# Minibinder variants against the PCI domain of human 26S proteasome non-ATPase regulatory subunit 6

This site on the PCI domain of human 26S proteasome non-ATPase regulatory subunit 6 poses a problem of mixed chemistry: a binder must cover aromatic and aliphatic side chains while accommodating the polar and charged groups around them. The 67-residue minibinder lays its second helix across the site, with further contacts from a loop and helix 3. All structures and binding outcomes here come from computation, and none has been measured.

Target sequence: DFKQAAELFLDTVSTFTSYELMDYKTFVTYTVYVSMIALERPDLREKVIKGAEILEVLHSLPAVRQYLFSLYECRYSVFFQSLAVVEQEMKKDWLFAPHYRYYVREMRIHAYSQLLESYRSLTLGYMAEAFGVGVEFIDQELSRFIAAGRLHCKIDKVNEIVETNRPDS

Starting binder: SIEDLDKDENGLTVKENSTRLLTALYSFFANLFGGKAARAEASGDPQALVEKYRRIARKLLEEIAKL

Predicted structure:
Amino acid sequence: DFKQAAELFLDTVSTFTSYELMDYKTFVTYTVYVSMIALERPDLREKVIKGAEILEVLHSLPAVRQYLFSLYECRYSVFFQSLAVVEQEMKKDWLFAPHYRYYVREMRIHAYSQLLESYRSLTLGYMAEAFGVGVEFIDQELSRFIAAGRLHCKIDKVNEIVETNRPDS
Amino acid sequence: SIEDLDKDENGLTVKENSTRLLTALYSFFANLFGGKAARAEASGDPQALVEKYRRIARKLLEEIAKL
Repeated sequence: DFKQAAELFLDTVSTFTSYELMDYKTFVTYTVYVSMIALERPDLREKVIKGAEILEVLHSLPAVRQYLFSLYECRYSVFFQSLAVVEQEMKKDWLFAPHYRYYVREMRIHAYSQLLESYRSLTLGYMAEAFGVGVEFIDQELSRFIAAGRLHCKIDKVNEIVETNRPDS
Repeated sequence: SIEDLDKDENGLTVKENSTRLLTALYSFFANLFGGKAARAEASGDPQALVEKYRRIARKLLEEIAKL
């Protein structure tokens, strides 16, 4: 369970109080990567964004910082750009290289879910613009994830609307 | 099954992919803290600190067993 892993890693970050070595930067990077899969915005704010120890390290890791903050601040076009950078770093990373396709897919789903939580409905055009991609790409992505049971929304292809199943609709 | 619908290009489910990544992360961090314990012991650091690092490493290894 990624949430349990994220919480364990976040709890152990404080044990690095005396030291800025390569191992510590790697540890913080992996902790941020895992936390972003596992935590929704409120927990991400409380456990990561407010974490003084993590933020100190992120000063020297600007790509990781932008990746974290773009998702938290709901800047989805910037987030997709940052995720592409993370993907390239993961291809070079001994630990993440076998897993980067899975990780990137999970993070795309996470970002779509986060956006969809804010709406009962929205147009495919709006969503495409929010992520900085084409409408056909978003249509195809959402269709795939809906069919796999990974997203719980519906696409009205006639009106080009994504309908979420918010409780008050 | 729902698991068959979520298989990736290598035939792995979401759960299988998460288990593989978590195992790699837990193993890496367990090694890291085990190394910190060994270095702290060799340096003559307080035994409480050595034991803290060992406990963290053991907990990480125990998480692998739960996967």

Each variant is built from, and compared with, the template, meaning the best design so far.

## D6V

Binder Asp6, in helix 1, has no consistent contact with the target. With valine there, the variant is far inferior by the score and is set aside. It cannot be placed reliably on the target, so contacts offer no explanation. Valine's low helix propensity may unsettle helix 1.

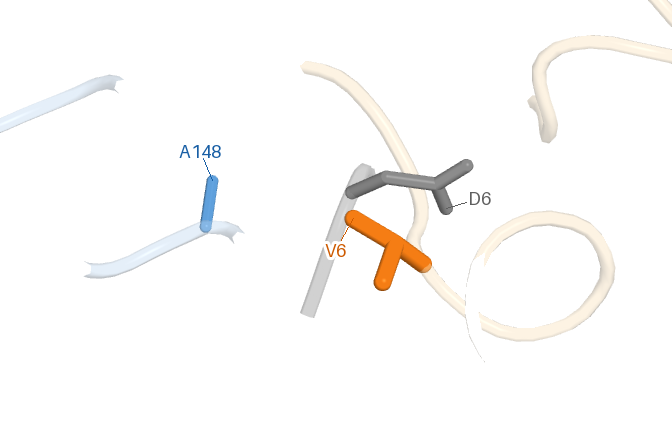
D6V near target Ala148, with the old side chain gray, the new one orange and the target blue. In every panel, a dashed line is a polar contact in that particular model; the description keeps to bonds found in a majority of the models.

## F28Y and F29I

In binder helix 2, Phe28 rests against target Thr26, Tyr30 and Leu95, and Phe29 against target Phe9, Phe27 and Tyr30. The double substitution is slightly superior by the score and becomes the template.

Tyr28 keeps target Tyr30 and Leu95, Ile29 keeps target Phe9 and Phe27, and binder Tyr26 gains a hydrogen bond to the backbone of target Ala5. The pair may fit this aromatic patch more comfortably, but neither substitution can be credited alone.

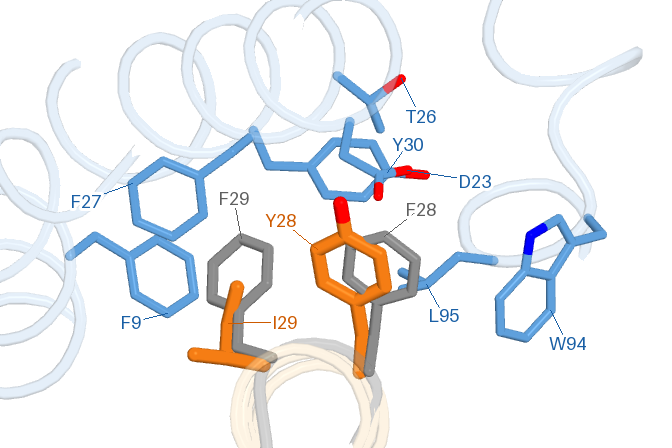
F28Y and F29I among target Phe9, Phe27, Tyr30 and Leu95.

## N17L and I29L

Binder Asn17 lies against target Tyr102, while Ile29, further along helix 2, meets target Phe9 and Phe27. Leucine at both positions is far inferior by the score, and the template stands. No dependable binding mode is predicted, and either substitution could be responsible.

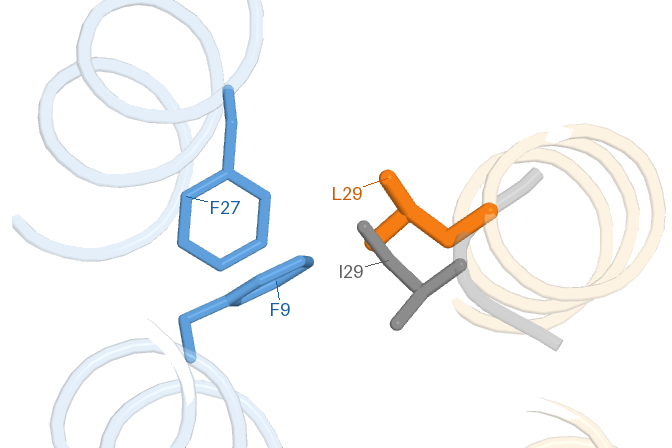
I29L beside target Phe9 and Phe27.

## E63H

Binder Glu63, in helix 3, hydrogen-bonds to target Gln4 and touches target Leu8. Histidine leaves the score about level and is not kept. His63 retains the hydrogen bond but loses the leucine contact, suggesting that the bond does not require an acidic partner.

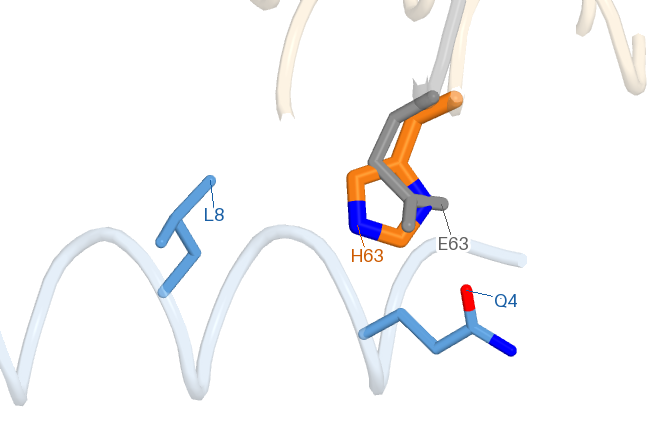
E63H with target Gln4 and Leu8.

## F33L

The ring of binder Phe33, in helix 2, contacts target Thr12 and Thr15. By the score, leucine is comparable, so phenylalanine stays. Leu33 has no persistent target contact, but gains elsewhere, such as binder Leu25 reaching target Phe2, may compensate.

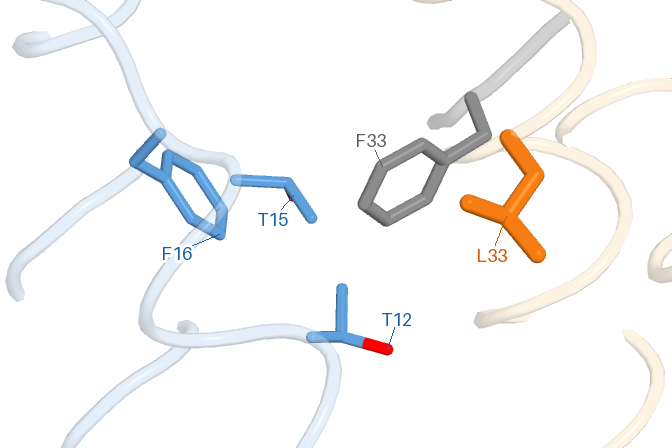
F33L near target Thr12, Thr15 and Phe16.

## S18M

Binder Ser18 sits in helix 2 against target Phe2. The methionine variant is far inferior by the score and is dropped. Its position on the target is uncertain. One possibility is that the long side chain cannot fit where serine lets the helix approach closely.

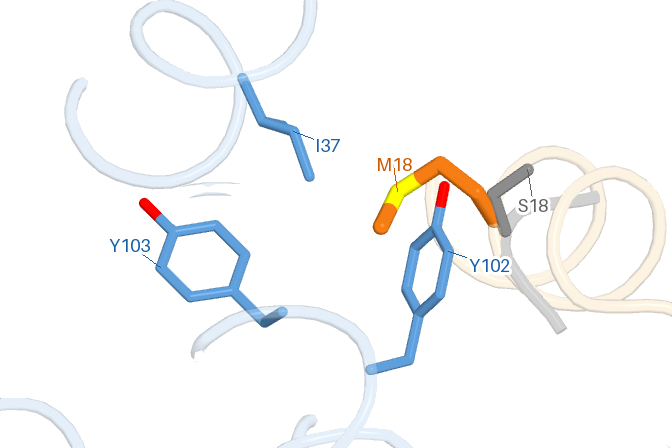
S18M with target Ile37, Tyr102 and Tyr103, the old binder superimposed on the new pose.

## E9Y

From the binder's loop, Glu9 lies along target Arg101 and forms a salt bridge with it. Tyrosine is inferior by the score, so Glu9 remains.

Tyr9 still touches the arginine without pairing charges, and binder Ile2 and Leu5 now reach target Arg144. The cost may come from the bulky ring or a shift of helix 1, and need not reflect the lost charge.

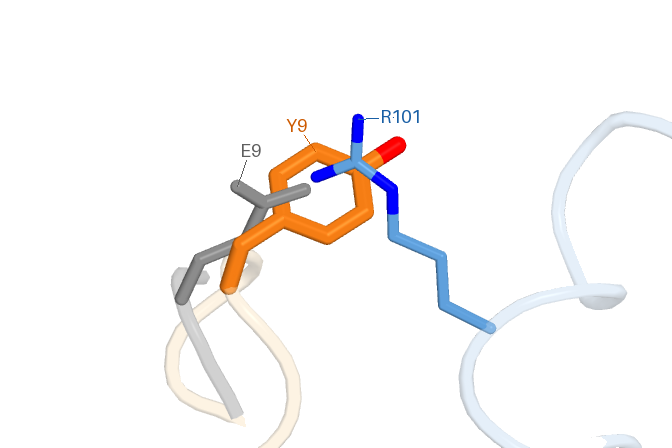
E9Y beside target Arg101.

## K52R

Binder Lys52, in helix 3, only grazes target Thr15. Exchanging it for arginine makes little difference to the score, and the template is unchanged. Arg52 brushes target Ser14 and Thr15, probably too lightly for this swap of positive side chains to matter.

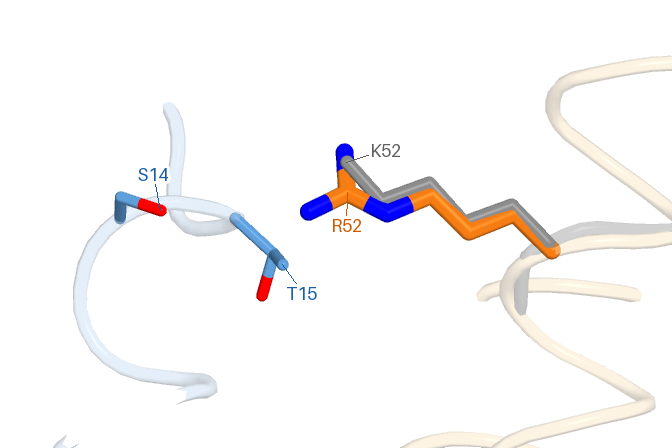
K52R near target Ser14 and Thr15.

## E3S

Binder Glu3, in helix 1, has no regular partner on the target. The serine variant scores about the same and is not adopted. Ser3 also lacks a partner. Binder Asp6 gains a salt bridge to target Arg105 but approaches the like-charged target Glu106, effects that may cancel.

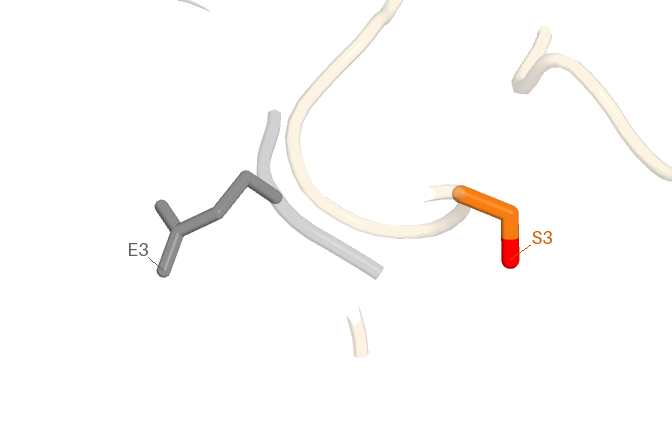
E3S with the old binder overlaid on the new pose and no target residue close enough to draw.

## N17L

This variant changes only binder Asn17, the helix 2 neighbor of target Tyr102. By the score it is far inferior, and asparagine stays. The prediction yields no trustworthy placement, perhaps because this spot suits a compact polar amide better than leucine. N17L alone could thus account for the earlier result with I29L, whose own effect remains unknown.

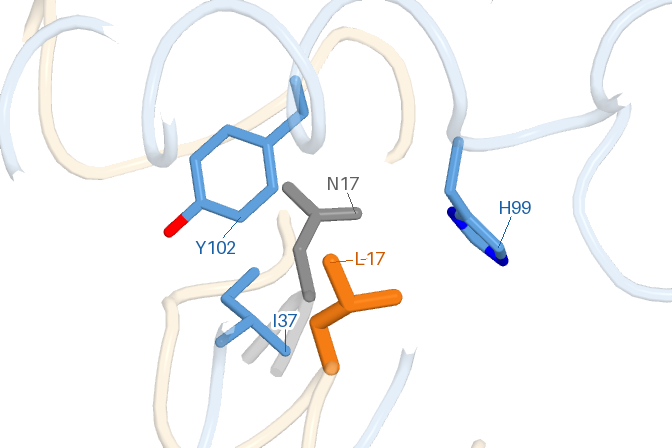
N17L with target Ile37, His99 and Tyr102, the old binder aligned to the new pose.

## L32F

Binder Leu32, in helix 2, touches target Phe16 and Asp23. Phenylalanine is roughly equivalent by the score and is not carried forward. Its ring reaches target Thr12, Phe16, Glu20 and Phe27, but binder Ile29 loses target Phe27 and binder Tyr26 loses its hydrogen bond. The extra bulk seems merely to redistribute the packing.

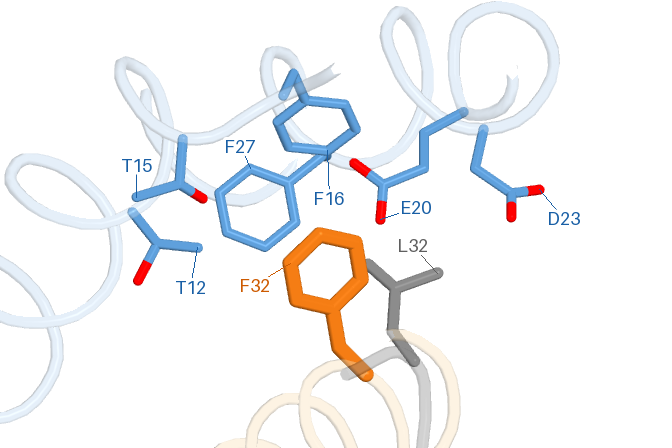
L32F among target Thr12, Phe16, Glu20, Asp23 and Phe27.

## E63Q

Glutamine removes the charge of binder Glu63, which hydrogen-bonds to target Gln4 and rests on target Leu8. The result is slightly superior by the score, and E63Q joins the template.

Gln63 preserves both contacts, while binder Tyr28 gains target Thr26 and Trp94. A neutral amide may be easier to bury partly beside leucine, while keeping a reach that histidine lacks.

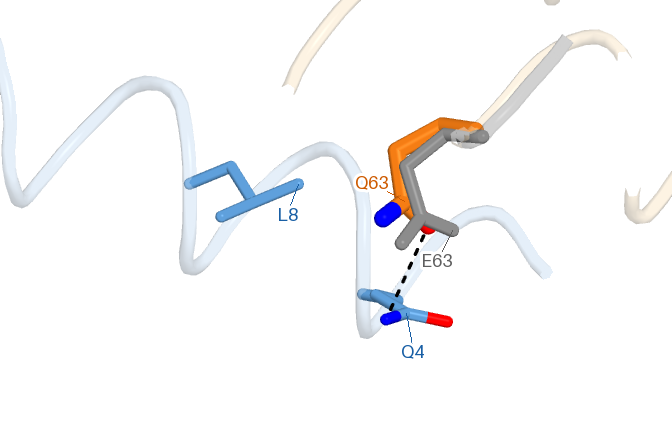
E63Q next to target Gln4 and Leu8.

## Y26L

In helix 2, binder Tyr26 covers target Ala5 and Phe9 and hydrogen-bonds to the alanine's backbone. The score hardly moves with leucine, and the template keeps tyrosine. Leu26 only skims target Leu8, while binder Leu25 picks up target Phe2 and Val34. That repacking may offset the missing ring and hydrogen bond.

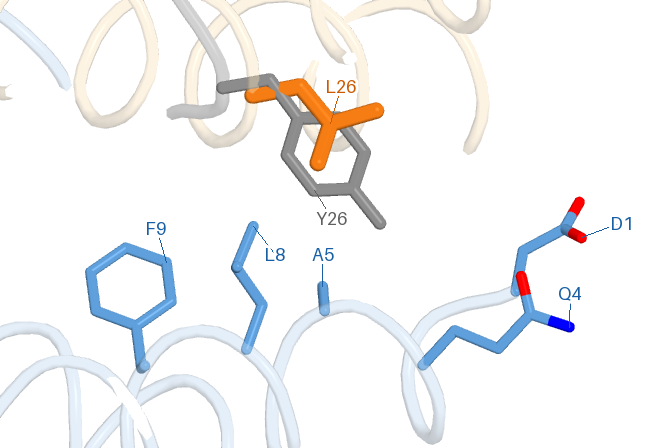
Y26L near target Ala5, Leu8 and Phe9.

## L60A

Binder Leu60 extends from helix 3 to target Phe9. Shortened to alanine, it gives a variant that is superior by the score and becomes the template.

Ala60 makes only glancing contact with target Leu8. Binder Tyr26 moves from target Phe9 to Leu8, binder Tyr28 gains target Phe9, and binder Leu25 trades target Tyr30 for Val34. Removing bulk probably gives helix 2 room to settle differently.

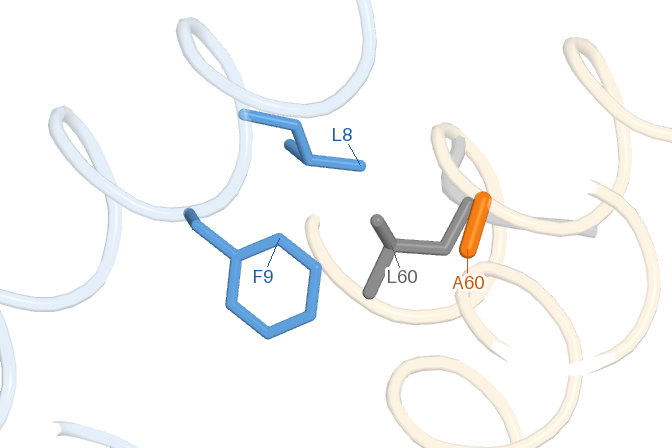
L60A beside target Leu8 and Phe9.

## K52R on the Ala60 template

In this template, binder Lys52 sits more firmly against target Thr15. Arginine is on a par by the score, so lysine is retained. Arg52 makes the same contact, suggesting that either long, positive side chain serves here.

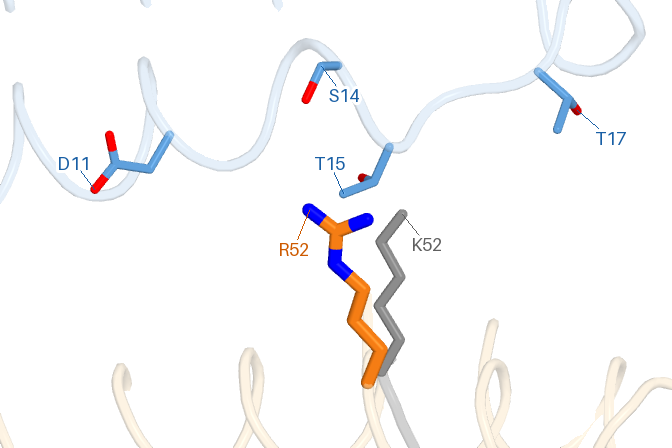
K52R with target Asp11, Ser14, Thr15 and Thr17.

## N17L and L21I

Binder Asn17 touches target Tyr102, and binder Leu21, a helical turn away, nestles among target Phe2, Phe96, His99 and Tyr102. Together the substitutions are far inferior by the score, and neither is kept.

Both new side chains retain those partners, although binder Val14 loses target Arg150 and binder Phe33 and Lys36 lose target Phe16. Given its effect alone, N17L is the likelier cause, but L21I has no separate test.

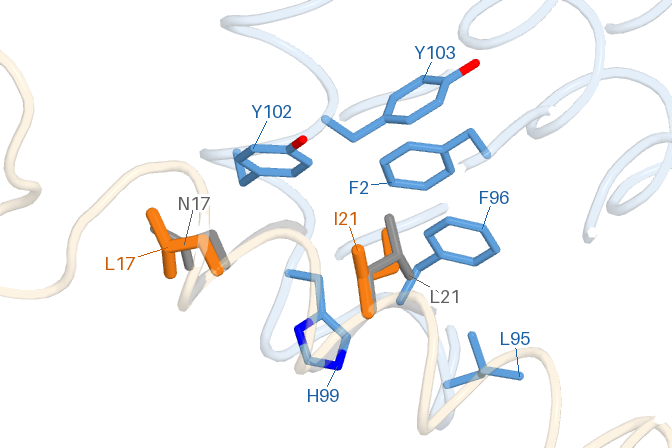
N17L and L21I among target Phe2, Phe96, His99 and Tyr102.

## E9Y and N17V

Binder Glu9 pairs with target Arg101, and binder Asn17 meets target Tyr102. This combination is inferior by the score, leaving the template in place.

Tyr9 contacts target Arg101 and Tyr102 and hydrogen-bonds to target Arg105, while Val17 keeps target Tyr102. Contacts lost at target Phe16 and Arg150 may outweigh the gains. Since E9Y alone is inferior on an earlier template, valine's share is unclear.

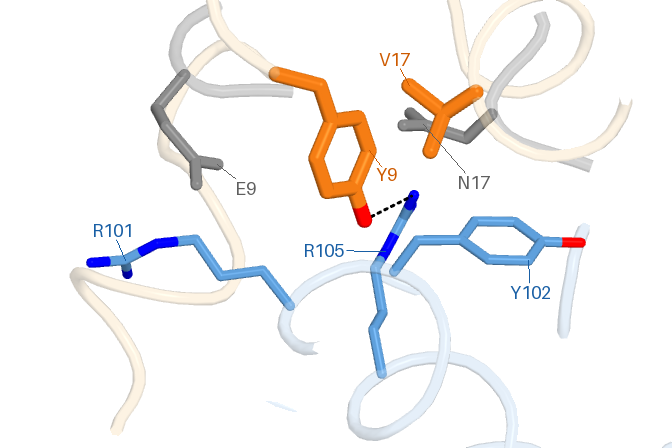
E9Y and N17V with target Arg101, Tyr102 and Arg105.

## L32M

Binder Leu32 now leans on target Phe27. Methionine brings no appreciable change in score and is not adopted. Met32 touches the same ring, consistent with a position that accepts several hydrophobic shapes.

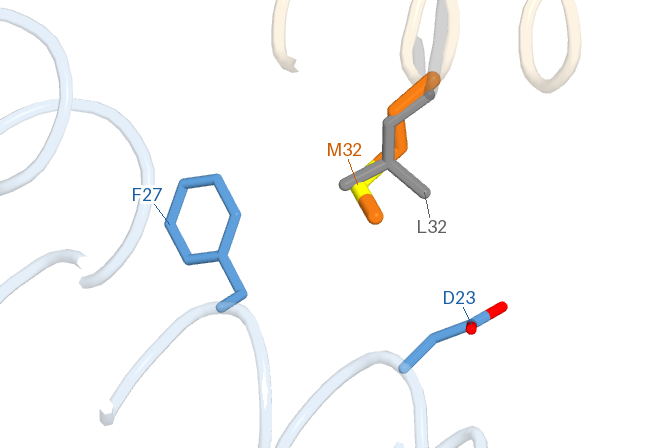
L32M near target Asp23 and Phe27.

## E9K and K52H

Binder Glu9 forms the loop's salt bridge to target Arg101, and binder Lys52 contacts target Thr15. By the score the variant roughly ties with the template, which stays.

Lys9 has no lasting target contact, and His52 scarcely reaches the threonine. Unless the substitutions offset each other, the salt bridge appears dispensable, which points to tyrosine itself as the difficulty in E9Y.

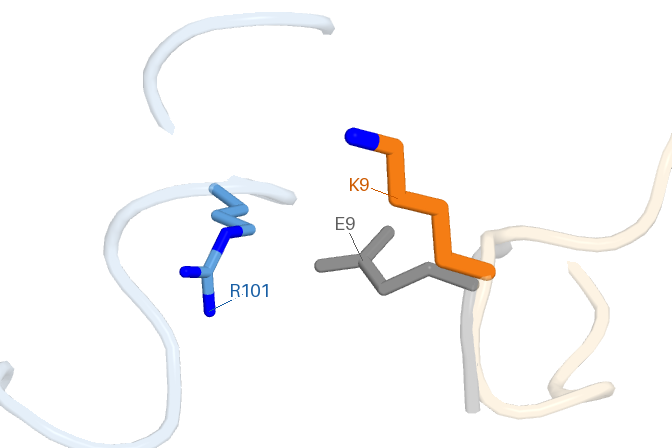
E9K near target Arg101.

## The design with F28Y, F29I, L60A and E63Q

The best design overall carries these four substitutions. It is far superior to the starting binder by the score, and its interface is predicted with confidence.

Final binder: SIEDLDKDENGLTVKENSTRLLTALYSYIANLFGGKAARAEASGDPQALVEKYRRIARKALEQIAKL

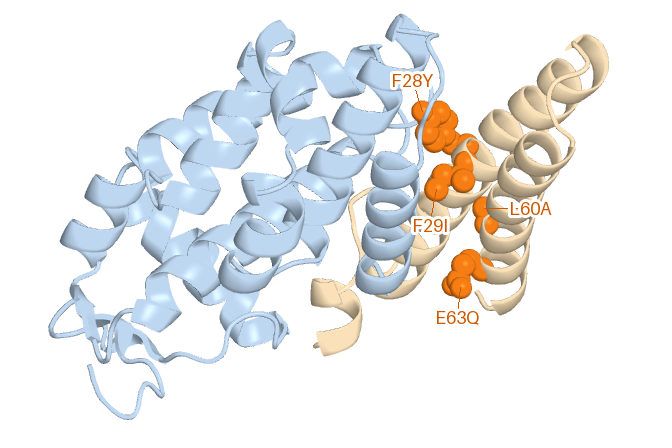
The final complex, with the target pale blue, the binder pale orange and side chains that differ from the start as orange spheres.

## What this target wants from a binder

The predictions favor a largely hydrophobic face on helix 2. Binder Leu21 sits among target Phe2, Phe96, His99 and Tyr102, and binder Leu25 against target Phe9, Val34, Leu95 and Phe96. Binder Tyr28 and Ile29, favored slightly as a pair, extend this surface across target Leu8, Phe9, Phe27, Tyr30 and Trp94. Binder positions 26 and 33 tolerate leucine in place of a ring, and position 32 accepts leucine, methionine or phenylalanine.

On binder helix 3, the predictions prefer alanine to leucine at position 60 and, slightly, neutral glutamine at 63, although Gln63 is not among the final design's steady contacts. Lysine and arginine serve equally at 52.

The modelled results argue for keeping the binder's small polar residues Asp6, Asn17 and Ser18, and for avoiding valine at 6, leucine at 17, methionine at 18 and tyrosine at 9. They favor a well-fitted hydrophobic center over extra nonpolar bulk around it.